Substitutions in a nanobody directed at mouse macrophage mannose receptor 1

The starting design was a 125-residue nanobody (VHH), modelled against a C-type lectin domain of mouse macrophage mannose receptor 1.

Target sequence: LTGILYQINSKSALTWHQARASCKQQNADLLSVTEIHEQMYLTGLTSSLSSGLWIGLNSLSVRSGWQWAGGSPFRYLNWLPGSPSSEPGKSCVSLNPGKNAKWENLECVQKLGYICK

Starting nanobody sequence: QVQLQESGGGLVQAGGSLRLSCAASGGTSLIKIMGWFRQAPGKEREFVAASRWSSGSTYYADSVRGRFTISRDNAKNTVYLEMNSLKPEDTAVYYCAASDDDFDLYRREDFYAFWGQGTQVTVSS

Here is the predicted structure of the unmutated complex.
Amino acid sequence: LTGILYQINSKSALTWHQARASCKQQNADLLSVTEIHEQMYLTGLTSSLSSGLWIGLNSLSVRSGWQWAGGSPFRYLNWLPGSPSSEPGKSCVSLNPGKNAKWENLECVQKLGYICK
Amino acid sequence: QVQLQESGGGLVQAGGSLRLSCAASGGTSLIKIMGWFRQAPGKEREFVAASRWSSGSTYYADSVRGRFTISRDNAKNTVYLEMNSLKPEDTAVYYCAASDDDFDLYRREDFYAFWGQGTQVTVSS
């Protein structure tokens, strides 16, 4: 994708909010994925990794369902089968390279790598 | 790069008052919410008060409502906690915290990405 810079931070271990703060300090935000070609590109970029990576999808606002942290429209879906879980507290979303870069919701306190856009 | 530094803690008798300060530096334009938490010995850290940077809206734990006042000085990037009518159960290490997220999650520890070192408040009977 021309003109879009992705930063993959696979060696870090941060909570979702810490990861978002790290991205914002670099004038970015946690990854948003708005269409299939972007998802395919990210699947390729992360294909050598195995651990989950925080992305900007979350359900942290009581008045919204799933939303991208940076404000992009949530229309494209790439959930791991069985996700999103309805368990309380699983309000933050990881991209899972070892599972074909599909998305899974987790507790936001978990420490993962992350992707900035 | 956001750094927070608390000051103003100390020993005070029950019924007394203290004012805590938290000065923010580095990357401060990112801050959306600042809050205070406290941790008594052997207990989990708990929410005390928060202020939304843009609107000045304030939020308090029920245990301190009416006794504590959070305020701020945007020119100095500083938030204050004025604590009145102090009780022995207010004894704790008080931590300043800041978030660059704009969610209504001000009560949750994991919402805050930046933390100060803490300042001890001891209320004697």

Residues are numbered sequentially along each chain, not by an antibody scheme. The nanobody sat against a target helix and neighbouring loops, mainly through CDR3. Along the helix, its Asp101 formed a hydrogen bond with His17 and a salt bridge with Arg20, while Phe111 lay against His17, Phe114 against Ala21, and Asp100 against Ala21 and Lys24. Its CDR1 residue Leu30 touched Gln25. In the target's loops, Leu60 met the nanobody's Phe103 and Leu105, and Val109 met its Asp110.

All structures and all effects of sequence changes were inferred by computation, and none was measured. Each mutant was made from the running best and compared with it.

Mutant 1. The L30I/D100F variant showed greatly improved predicted binding. In CDR1, Ile30 lay against the target's Lys24, where Leu30 had met Gln25. In CDR3, Phe100 gave up the backbone hydrogen bond that Asp100 had made to Lys24 and rested on Ala21 and Gln25. More nonpolar cover for the helix may explain the gain, though neither substitution was isolated. Both were carried forward.

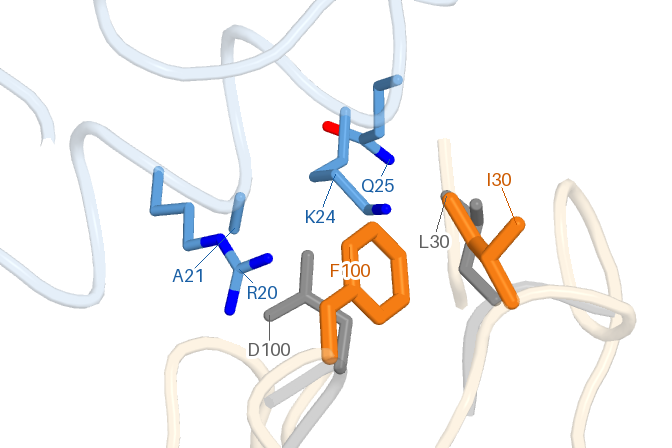
D100F and L30I near target Ala21, Lys24 and Gln25, with old side chains in gray, new ones in orange and target residues in blue. The close-ups each come from a single predicted structure, whose polar contacts are dashed; the text follows the consensus of the predictions, so the two can differ.

Mutant 2. F103Y with R108N was predicted to weaken binding greatly, and no reliable pose emerged. In the running best, Phe103 nestled against the target's Trp16, His17 and Leu60, whereas Arg108 made no consistent contact. An added hydroxyl may suit that largely nonpolar patch poorly, but an indirect effect of losing Arg108 remained possible. The pair was discarded.

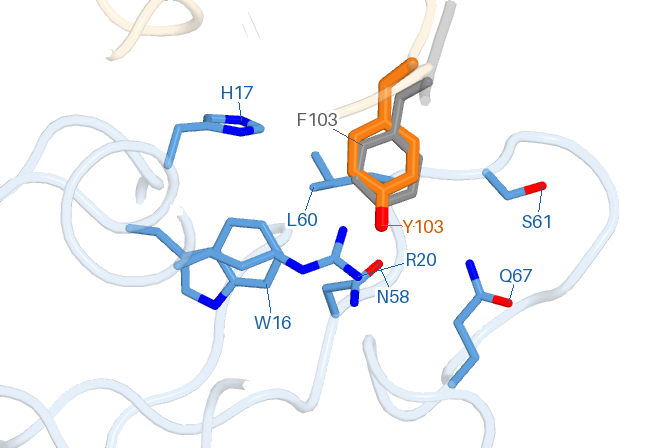
F103Y among target Trp16, His17, Asn58 and Leu60.

Mutant 3. F103Y with L105F, compared with the running best, was predicted to reduce affinity. Tyr103 retained the target's Leu60 but lost Trp16 and His17, while Phe105 touched Leu60 as Leu105 had. The enlarged side chains may have competed for room, drawing position 103 off the helix. Neither was kept.

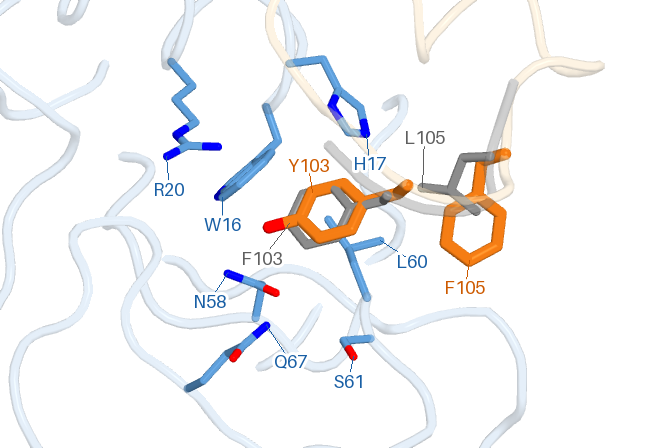
F103Y and L105F near target Trp16, His17 and Leu60.

Mutant 4. The D101Y/F114H form gripped the target far less tightly in the model, which could not place it with confidence. Tyrosine removed the carboxylate that had engaged the target's His17 and Arg20, and histidine put a smaller, more polar ring where Phe114 had covered Ala21 and Gln25. Either could have loosened the hold on the helix, and both were dropped.

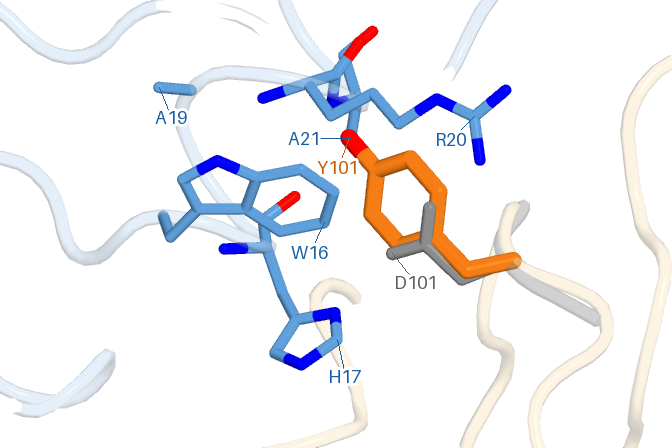
D101Y, laid onto the earlier design's pose, beside target His17 and Arg20.

Mutant 5. Under F103L and R108S, predicted affinity fell steeply, and the pose became uncertain. Leucine preserved hydrophobicity but lacked the flat ring that had spanned the target's Trp16, His17 and Leu60, so shape may have mattered. As in mutant 2, however, the loss of the nanobody's Arg108 confounded that reading. The running best stood.

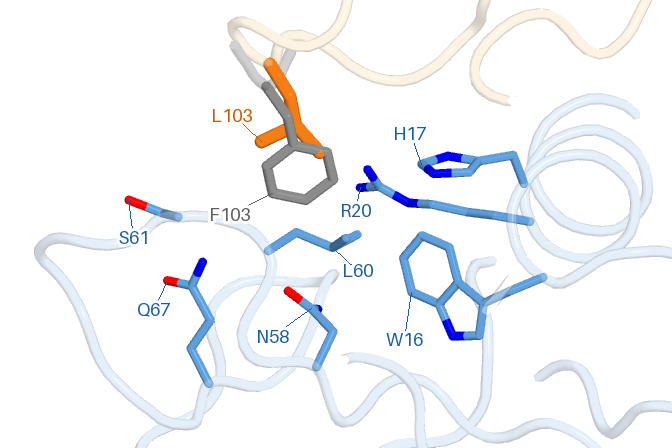
F103L facing target Trp16, His17 and Leu60.

Mutant 6. The L105F/D110F variant showed much reduced predicted binding. Phe105 stayed on the target's Leu60, and Phe110 reached His17 and Cys108 in addition to Val109, which Asp110 had touched. The contacts therefore did not explain the loss, and touching more of the target was no guarantee of improvement. Both were set aside.

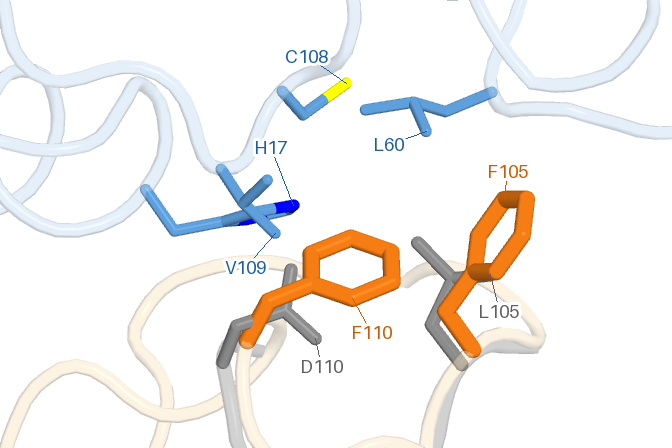
D110F and L105F with target His17, Leu60, Cys108 and Val109.

Mutant 7. I30N with D101N was predicted to weaken binding severely, leaving no dependable pose. Asparagine resembles aspartate in size and can form hydrogen bonds, but cannot make a salt bridge with the target's Arg20, which suggested that charge mattered at position 101. Replacing the nonpolar Ile30 beside the target's Lys24 may also have contributed. Neither was retained.

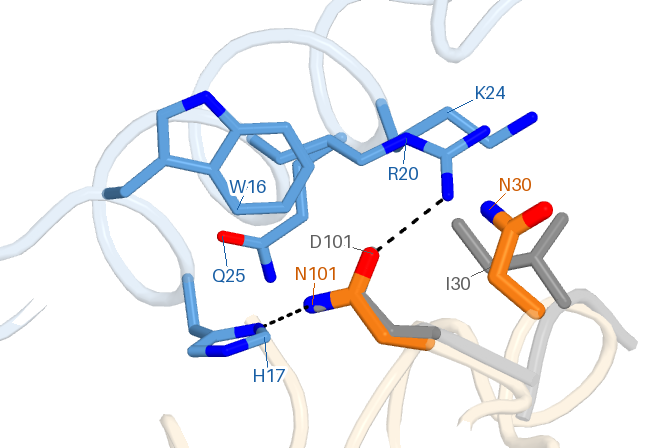
D101N and I30N near target His17, Arg20 and Lys24.

Mutant 8. Relative to the running best, D101K with L105F was predicted to reduce affinity greatly, and its placement was unresolved. Lysine put a positive charge where aspartate had paired with the target's Arg20, making repulsion a plausible cause. L105F, at the target's Leu60, had also featured in earlier losses. The pair was rejected.

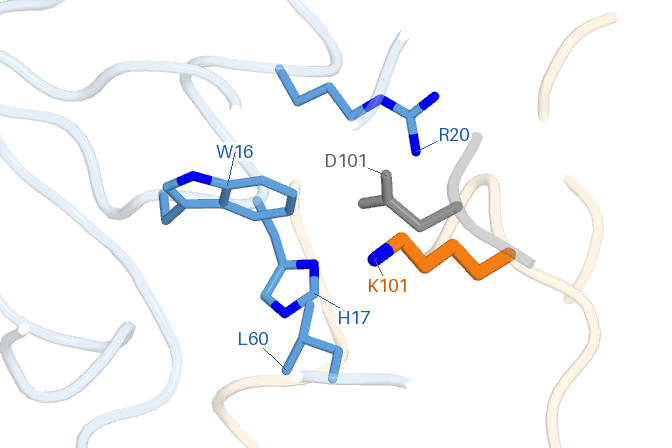
D101K with target His17, Arg20 and Leu60.

Mutant 9. The D101E/F111H form was modelled as gripping less tightly. Glu101 preserved the hydrogen bond to the target's His17 and the salt bridge to Arg20, whereas His111 only grazed His17, against which Phe111 had rested. The retained charge may explain why this mutant fared better than the earlier ones altered at position 101. The remaining loss could have come from glutamate's extra length or the more polar His111. Neither went forward.

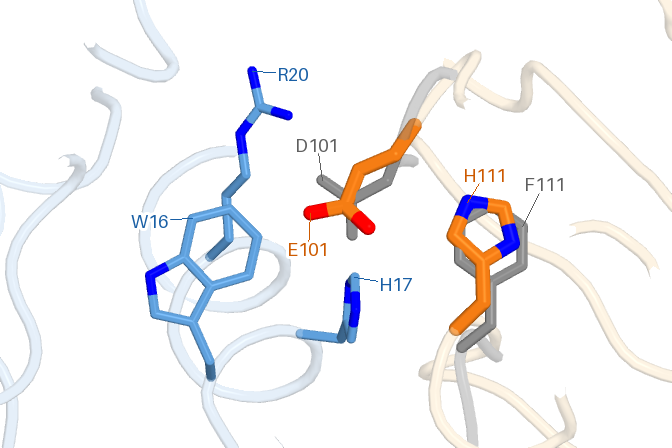
D101E and F111H beside target Trp16, His17 and Arg20.

Mutant 10. With I30V and L105V, computed affinity moved downward. Val30 no longer held the contact that Ile30 had made with the target's Lys24, although Val105 still met Leu60. Both side chains remained nonpolar but were smaller, so lost reach was a likely cause. The running best was unchanged.

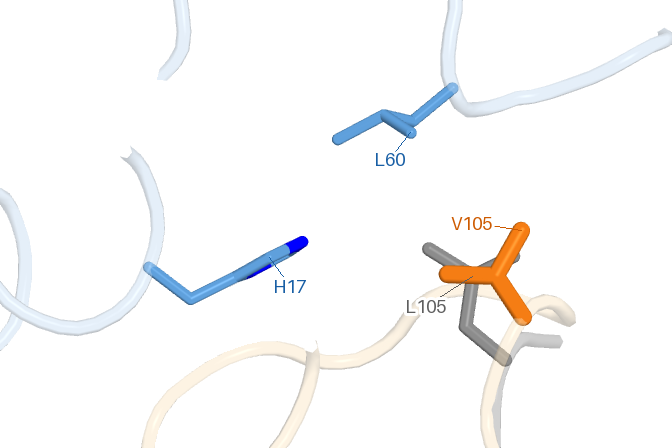
L105V near target His17 and Leu60.

Mutant 11. The I33Y/R107Y variant showed improved predicted binding. Neither position 33 in CDR1 nor position 107 in CDR3 touched the target consistently, before or after, so direct contacts offered no explanation. The tyrosines might have steadied the binding loops. Both entered the running best.

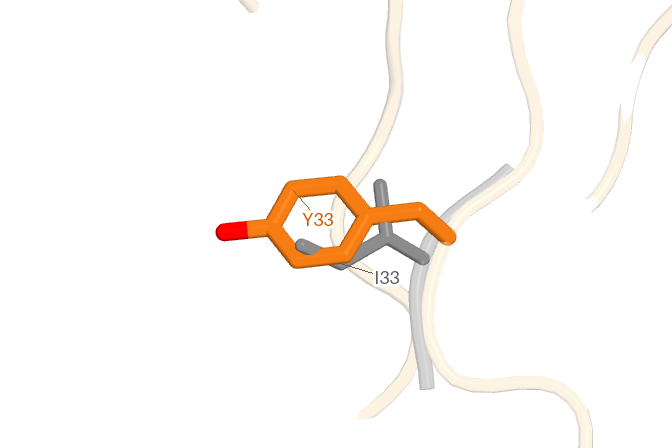
I33Y, with no target residue close enough to be drawn.

Mutant 12. F103Y with F111P was predicted to weaken binding greatly. Tyr103 kept the target's Trp16 and Leu60 and gained Ser61 and a hydrogen bond to Asn58, but left His17. Pro111 still touched His17, while the nanobody's Ala113 lost the target's Gln18. Proline may have distorted CDR3, and the new hydrogen bond did not rescue the pair, which was discarded.

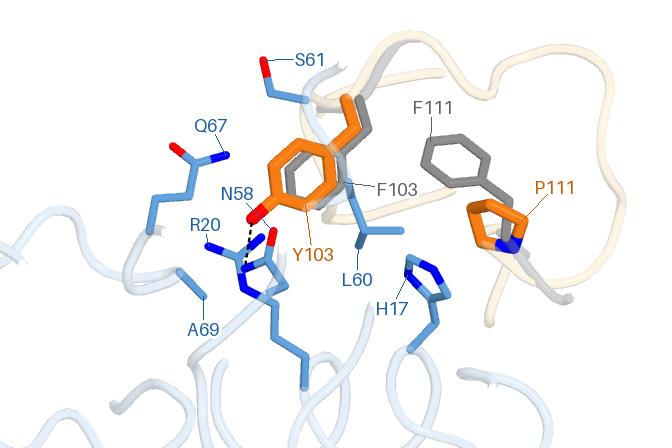
F103Y and F111P with target His17, Asn58, Leu60 and Ser61.

Mutant 13. F100A with F111L, compared with the running best, was predicted to enhance affinity. Ala100 kept the target's Ala21, gave up side-chain packing on Lys24 and Gln25, and restored the backbone hydrogen bond to Lys24. Leu111 merely brushed His17, on which Phe111 had lain. Elsewhere, the nanobody's framework residue Val2 gained a backbone hydrogen bond to Gln25, its Phe103 reached Asn58, and its Lys32 came near the like-charged Lys24. Shedding bulk may have allowed a closer fit that outweighed any repulsion. Both were carried forward.

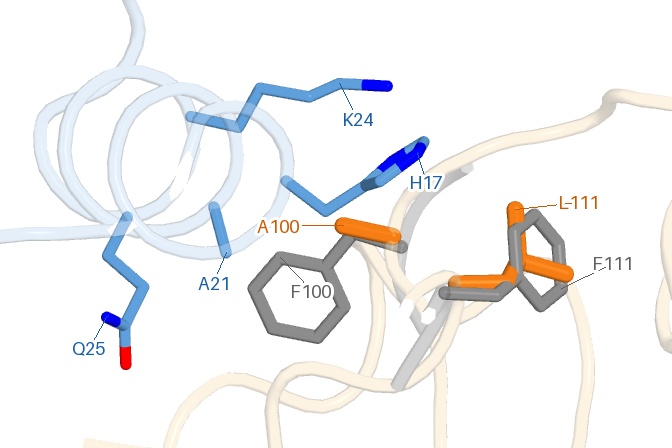
F100A and F111L along target His17, Ala21, Lys24 and Gln25.

Mutant 14. The L111F/A113Y form was predicted to grip far less tightly and had no well-defined pose. Ala113 had sat against the target's Gln18, where tyrosine may have been too large. Phe111, replacing a leucine that scarcely met His17, had been accommodated in earlier designs, which pointed toward position 113 without isolating it. Neither was kept.

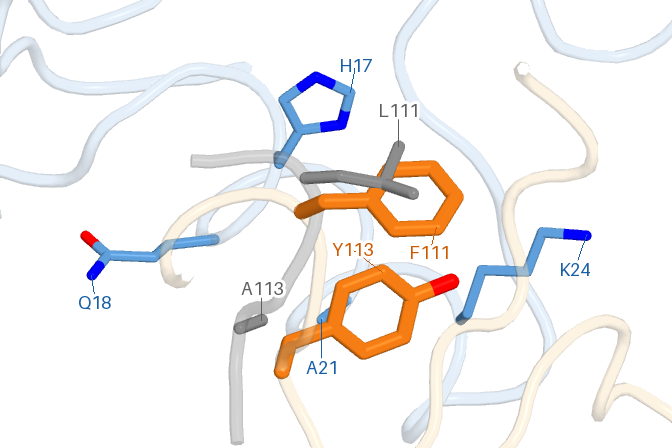
A113Y and L111F near target His17, Gln18 and Ala21.

Mutant 15. Under D101M and F114W, expected affinity dropped sharply, and no trustworthy pose was found. Methionine could not replace aspartate's polar bonds to the target's His17 and Arg20, and tryptophan may have crowded Ala21 and Gln25, where Phe114 had fitted. Both were discarded.

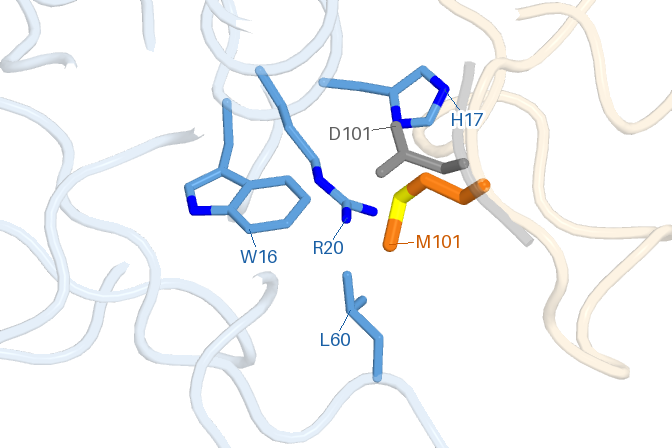
D101M beside target Trp16, His17 and Arg20.

The best design overall was mutant 13, which differed from the start by L30I, I33Y, D100A, R107Y and F111L. It had a confidently modelled interface and was predicted to bind far better than the starting design.

Final nanobody sequence: QVQLQESGGGLVQAGGSLRLSCAASGGTSIIKYMGWFRQAPGKEREFVAASRWSSGSTYYADSVRGRFTISRDNAKNTVYLEMNSLKPEDTAVYYCAASADDFDLYYREDLYAFWGQGTQVTVSS

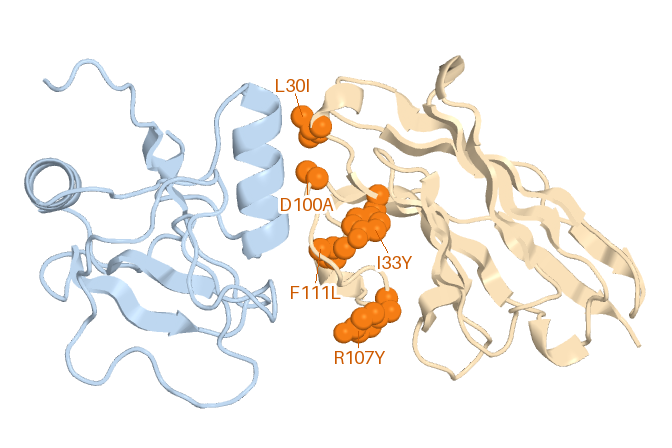
The final complex, with the target in pale blue, the nanobody in pale orange and side chains differing from the start as orange spheres.

Because substitutions came in pairs, the preferences at single positions remain inferences. The predictions favored an acidic side chain, preferably aspartate, at nanobody position 101 to engage the target's His17 and Arg20, and phenylalanine at 103 to span Trp16, His17 and Leu60. Around these they favored Leu105 on Leu60, Asp110 by Val109, Phe114 over Ala21 and Gln25, and Ile30 reaching Lys24. Small residues suited position 113, against Gln18, and position 100, alongside Leu111, while the tyrosine pair at 33 and 107 helped without steady contact. The predictions argued against neutralizing or reversing the charge at 101, tyrosine or leucine at 103, proline at 111, and added bulk at 105, 110, 113 or 114.